The starting design is a nanobody set against a largely helical, lysine-rich face of the molecular chaperone DnaJ from Sulfurospirillum.

Target sequence: MTYNEFEKAVEVMQLCTKVTQENLKARYKELSKLYHPDMPTGDAKKFDELAHAYRLLKTYMQEYKFSFTKEEFSEQHPTILNMEDWLSGRG

Starting nanobody: QVQLVETGGGLVQAGGSLRLSCATSGFTLDILYMGWYRQAPGKERELVASIWDDGSTNYADSVKGRFTISRDNAKNTISLEMNSLKPDDTAVYYCNIRDYDYPGESNWGQGTQVTVSS

A model of the two together, with the target as the first chain:
Amino acid sequence: MTYNEFEKAVEVMQLCTKVTQENLKARYKELSKLYHPDMPTGDAKKFDELAHAYRLLKTYMQEYKFSFTKEEFSEQHPTILNMEDWLSGRG
Amino acid sequence: QVQLVETGGGLVQAGGSLRLSCATSGFTLDILYMGWYRQAPGKERELVASIWDDGSTNYADSVKGRFTISRDNAKNTISLEMNSLKPDDTAVYYCNIRDYDYPGESNWGQGTQVTVSS
Repeated sequence: MTYNEFEKAVEVMQLCTKVTQENLKARYKELSKLYHPDMPTGDAKKFDELAHAYRLLKTYMQEYKFSFTKEEFSEQHPTILNMEDWLSGRG
Repeated sequence: QVQLVETGGGLVQAGGSLRLSCATSGFTLDILYMGWYRQAPGKERELVASIWDDGSTNYADSVKGRFTISRDNAKNTISLEMNSLKPDDTAVYYCNIRDYDYPGESNWGQGTQVTVSS
């Protein structure tokens, strides 16, 4: 999979920057109902393009190689504002 | 690998009823959409009725009020209840399934013949 293919798939799926596999699946269903050829808003080309994009991104997520580092862990667990430091910093 | 098997077709008099069933074989799929289509000789295949995983349905105008699609999620099957059948309903009926596991693949069965005599 090339970066152009990846970028196109993200654009087709109209994704936010951070999504779970469950979010991706829900987006696919939402757009599938919009584009299905038998619906009033249907478009066979967009429907096929959507299915292809979903397959690419689903595979990307299934084959993702996690880095088990402090940096990646911290990225997934952003710190809530530290109220204790804010209050103590008044000194 | 999904295998689709349509059953319930046959010869029926006008005004009669039939119930078609479509079952998957192999393994359980996370199904997005299931639909019944029909094709009469010399015509293109057309949608008859469809049902999405949230239970929403669509019907062709020619069958509204006469046909009912339903889904049994526990058995992974769909049914098409056909009442007040007309000779114009004569066709081979196919089921089609789209799923979340193999997006982009369209699965069709071999079809079941429905013949409505006047």

Every structure and every effect on binding described here is computed, not measured. Residues are numbered sequentially along each chain, not by an antibody scheme.

The binder's CDR1 and CDR2 lie along the target helix bearing K25, Y28, K29, S32 and K33. CDR3 reaches across to target F47, Y54, R55 and K58, while framework residues Y37 and L47 meet the target's loop residue D38. Each step makes substitutions in the template, the best binder so far, and is judged against it.

Q: Binder S56, in CDR2, hydrogen-bonds to target K33. What does S56T do?

A: It is predicted to be neutral, and the template stays. Threonine keeps the hydroxyl and the hydrogen bond, and its extra methyl seems to matter little.

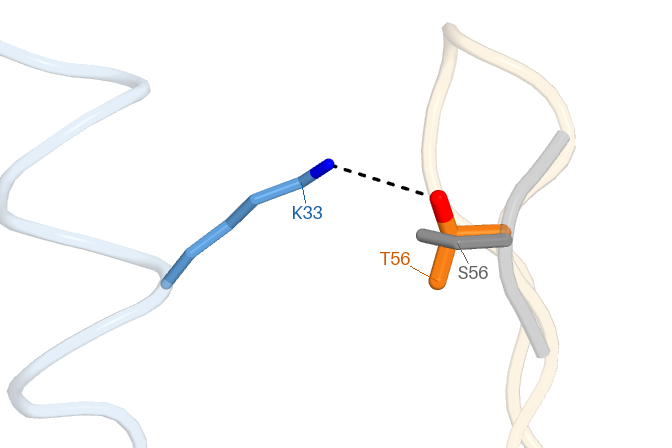
S56T beside target K33, with the old side chain in gray, the new one in orange and target residues in blue. The close-ups each come from a single predicted structure, whose polar contacts are dashed; the description keeps to bonds found in a majority of the models.

Q: Nearby, binder D54 forms a salt bridge with target K33. What follows from D54G?

A: This is predicted to strengthen binding and becomes the template. Glycine makes no steady contact, and the links from binder D53 to target K29 (a salt bridge) and binder S56 to target K33 also go. The contacts do not explain the gain.

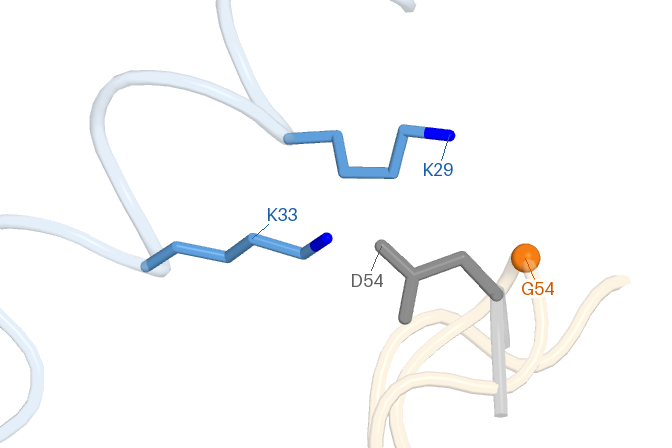
D54G with target K29 and K33.

Q: Binder Y33, in CDR1, rests on target H36, and W52, in CDR2, lies against target S32, K33 and H36. How does Y33R + W52S fare?

A: The pair is predicted to be strongly deleterious and is dropped. No reliable binding arrangement emerges. Removing both rings around target H36 is a plausible cause, though their shares cannot be separated.

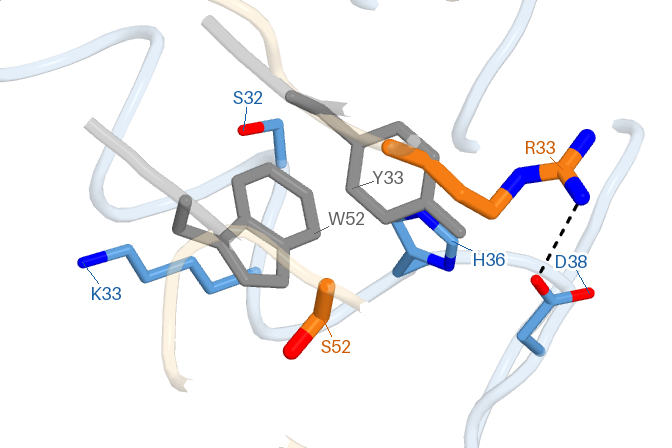
Y33R + W52S with target S32, K33, H36 and D38.

Q: Binder Y33 contacts target H36, and D53, in CDR2, leans on target K29. What about Y33R + D53S?

A: This is a far poorer predicted binder, so the template stands. Its placement on the target is uncertain. Y33R is common to this step and the previous one, but either partner substitution could also be damaging.

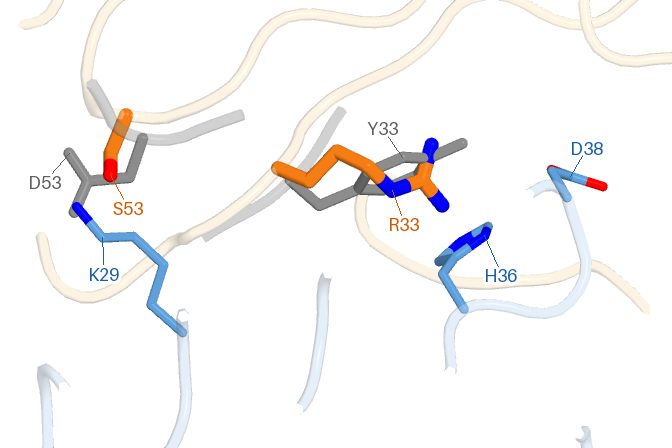
Y33R + D53S laid onto the template's pose, with target K29, H36 and D38.

Q: In CDR3, binder Y100 nestles against target K25, Y28 and Y54. What is the effect of Y100H?

A: It is predicted to weaken binding greatly and is discarded. The model finds no convincing fit. Histidine's smaller, more polar ring probably covers the target's tyrosines and lysine stem less well.

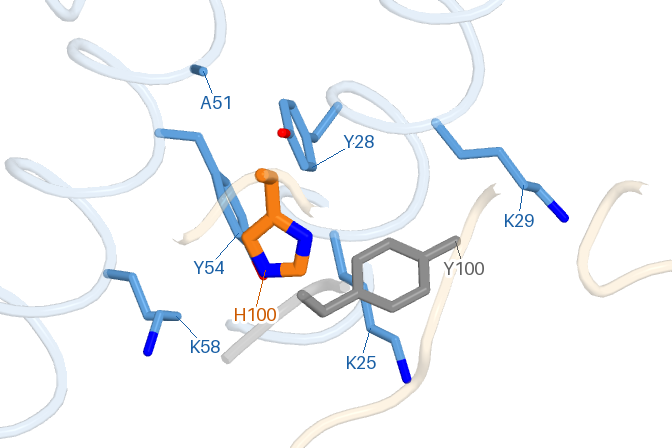
Y100H laid onto the template's pose, with target K25, Y28, K29, A51, Y54 and K58.

Q: Binder R98, in CDR3, lies against target F47. What happens with the charge reversal R98E?

A: It is predicted to be beneficial and enters the template. E98 hydrogen-bonds to target H36. Binder Y33 now touches and hydrogen-bonds to target D38, and W52 reaches target M39, although Y100 leaves target Y54. An acid likely suits this basic face better than arginine, and may help the neighboring rings settle against the target loop.

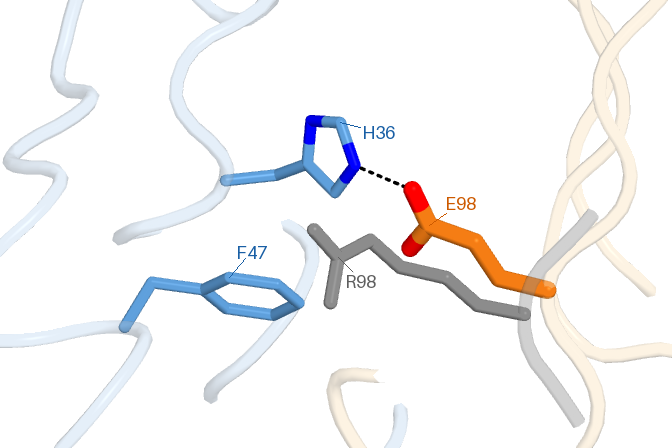
R98E with target H36 and F47.

Q: Binder Y33 now engages target H36 and D38. Y100 contacts target K25, Y28 and K29, with a backbone hydrogen bond to target K58. What comes of Y33W + Y100W?

A: The predicted effect is very harmful, and neither is kept. The complex cannot be modelled with confidence. Tryptophan lacks tyrosine's hydroxyl and may be too bulky at either site.

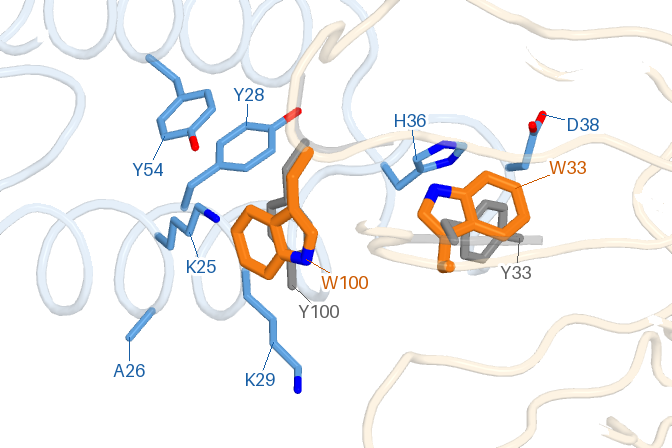
Y33W + Y100W with target K25, A26, Y28, K29, H36, D38 and Y54.

Q: In the current template, binder S56 again hydrogen-bonds to target K33. What does S56E do?

A: It is predicted to be harmless but no real gain, leaving the template unchanged. E56 forms a salt bridge with target K33, binder D53 regains one with target K29, and Y33 reaches target M39. Backbone hydrogen bonds from binder D53 to target K29 and binder D101 to target K58 disappear, so gains and losses may cancel.

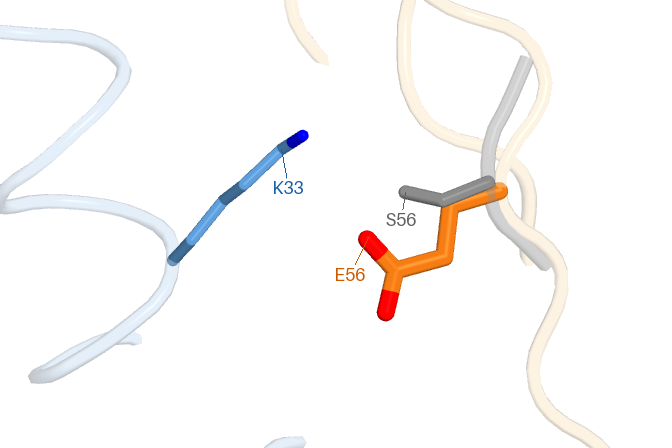
S56E with target K33.

Q: Binder L32, in CDR1, sits on target Y28 and K29, which Y100 also touches along with target K25 and K58. How does L32D + Y100I fare?

A: Predicted binding is much weaker, and the pair is set aside. D32 hydrogen-bonds to target S32, while I100 contacts target K25, Y28, K29 and Y54 but loses the bond to K58. Stripping a leucine and a ring from around target Y28 probably costs more than the new contacts return.

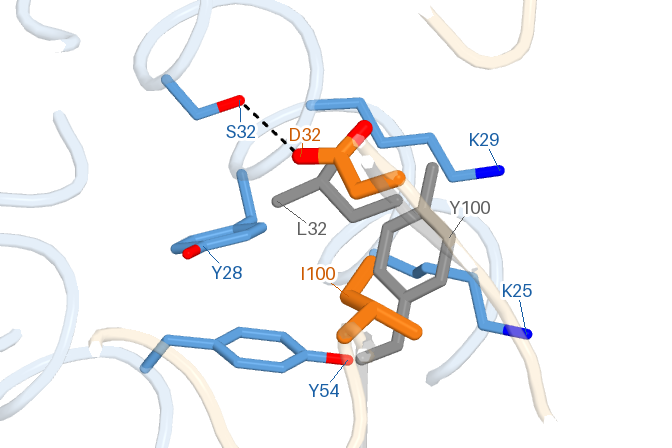
L32D + Y100I with target K25, Y28, K29, S32 and Y54.

Q: Binder D53 rests against target K29 and shares a backbone hydrogen bond with it. What follows from D53S alone?

A: It is predicted to be strongly deleterious and is not adopted. Serine keeps the backbone bond but loses the packing, and binder Y33 and N58 lose packing against target D38 and M39, respectively. A negative charge among the lysines likely matters here even without a steady salt bridge.

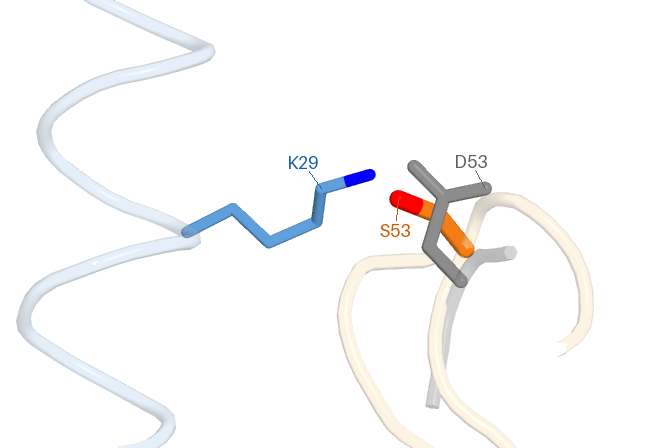
D53S with target K29.

Q: Binder D30, in CDR1, forms a salt bridge with target K25, and W52 spans target S32, K33, H36 and M39. What about D30I + W52L?

A: The result is a much poorer predicted binder, and the template holds. No dependable pose is found. Losing the charge pair, the broad indole surface or both could be responsible.

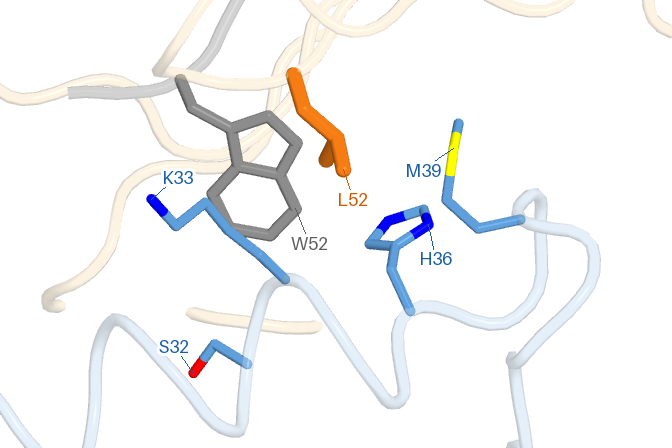
W52L, from D30I + W52L, with target S32, K33, H36 and M39.

Q: Binder Y100 meets target K25, Y28, K29 and, through its backbone, K58. What is the effect of Y100G?

A: It is predicted to be very harmful and is left out. Glycine offers only a backbone hydrogen bond to target Y54, while binder E98 shifts from target H36 to Y28. That rearrangement apparently cannot replace the ring's packing.

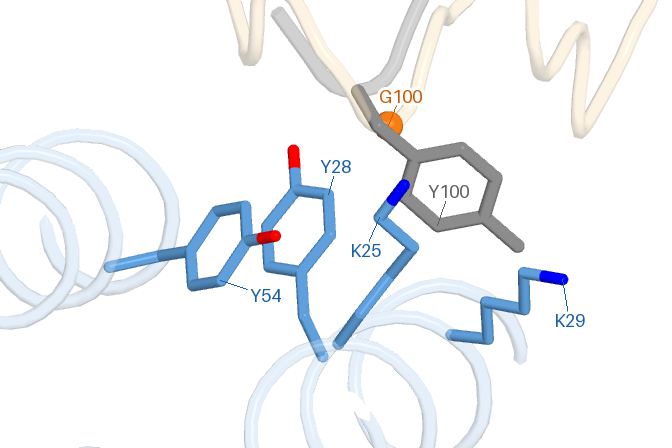
Y100G with target K25, Y28, K29 and Y54.

Q: Binder Y33 lies against target H36 and D38 and hydrogen-bonds to the latter. What does Y33E do?

A: It is predicted to weaken binding sharply, so tyrosine stays. The binder has no well-defined position. Glutamate removes the ring and would put a negative charge beside target D38, both plausible costs.

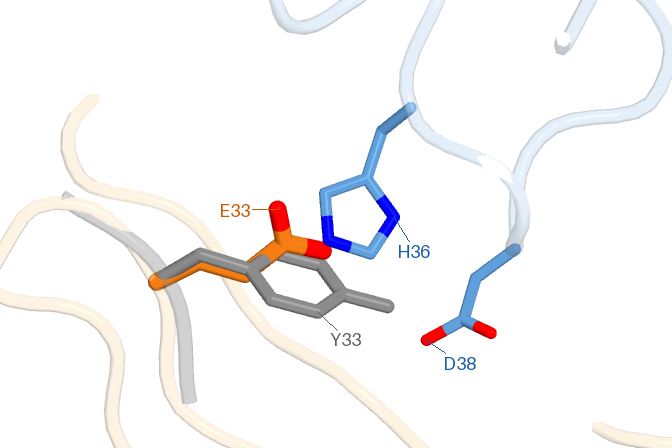
Y33E laid onto the template's pose, with target H36 and D38.

Q: Neither binder G54, in CDR2, nor D99, in CDR3, steadily touches the target. What comes of G54D + D99T?

A: The pair is predicted to be helpful and becomes the template. The restored D54 forms salt bridges with target K29 and K33, while T99 makes no steady contact. Binder D53 trades its backbone bond to target K29 for a salt bridge, E98 packs against target H36, and D101 loses a salt bridge with target K58. Since removing D54 was favorable earlier, its value may depend on E98 or T99, and neither substitution can take the credit alone.

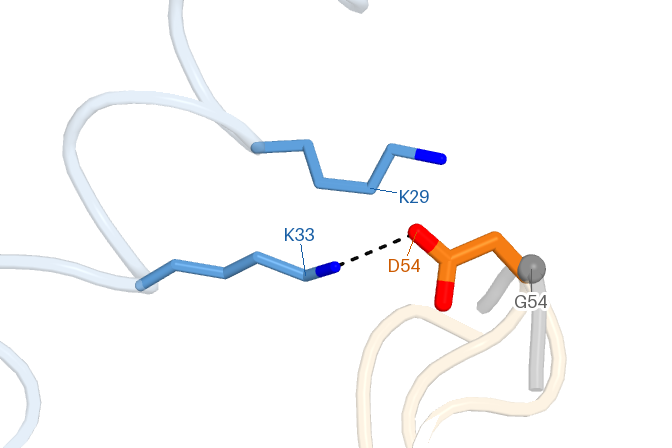
G54D, from G54D + D99T, with target K29 and K33.

Q: Binder Y33 now contacts target H36, D38 and M39, and Y100 contacts target K25, Y28, Y54 and K58. How does Y33D + Y100L fare?

A: The prediction is strongly deleterious, and both tyrosines are retained. No trustworthy complex results. As with earlier variants at these sites, the replacements probably cannot reproduce tyrosine's fit.

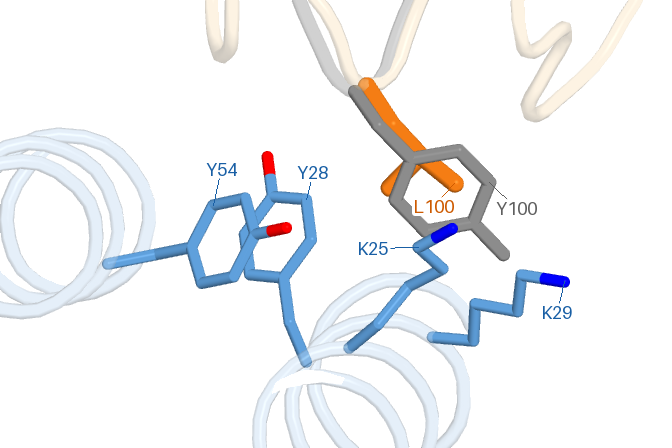
Y100L, from Y33D + Y100L, with target K25, Y28, K29 and Y54.

Q: Binder E105, in CDR3, only grazes target R55. What happens with E105L?

A: It is predicted to weaken binding and is not kept. Leucine finds no steady partner, and binder N58 and E98 lose packing against target M39 and H36, respectively. The acid may have supplied longer-range attraction, though the contacts leave this unclear.

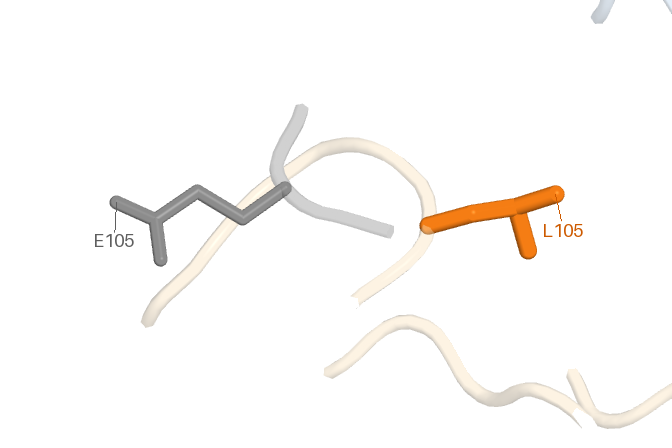
E105L, with the template laid onto the new pose and no target residue close enough to draw.

The best design overall comes from the G54D + D99T step. With D54 restored, it differs from the start only by R98E + D99T, yet it is a far better predicted binder with a confidently modelled interface.

Final nanobody: QVQLVETGGGLVQAGGSLRLSCATSGFTLDILYMGWYRQAPGKERELVASIWDDGSTNYADSVKGRFTISRDNAKNTISLEMNSLKPDDTAVYYCNIETYDYPGESNWGQGTQVTVSS

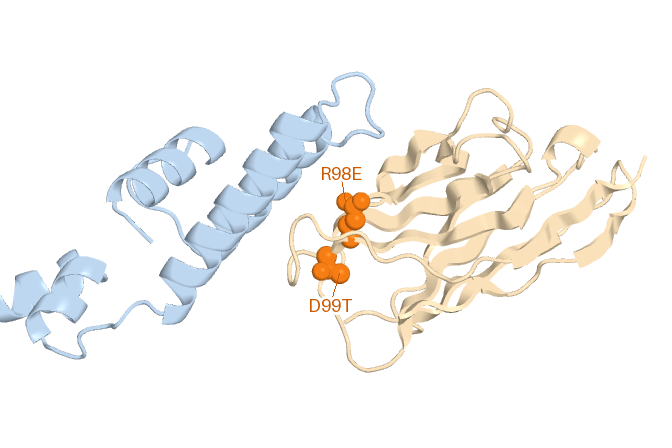
The final complex, with the target in pale blue, the binder in pale orange and side chains that differ from the start as orange spheres.

Against this target, the predictions favor aromatic packing flanked by acids. Binder Y100 covers target K25, Y28 and Y54, with L32 and P103 also enclosing Y28. Binder Y33 and W52 hold the target loop at H36 and M39, and Y33 hydrogen-bonds to target D38. Single substitutions support tyrosine at binder positions 33 and 100, whereas the case for L32, W52 and D30 rests on paired changes.

Among the acids, the predictions favor binder D53 facing target K29, E98 rather than arginine near target H36, and E105 near target R55. Binder D30 pairs with target K25, D54 is favored in the company of E98 and T99, and position 56 accepts serine, threonine or glutamate. They argue against shrinking or swapping the aromatic rings, placing an acid at binder position 33 beside target D38, and removing the charge at binder position 53 or 105.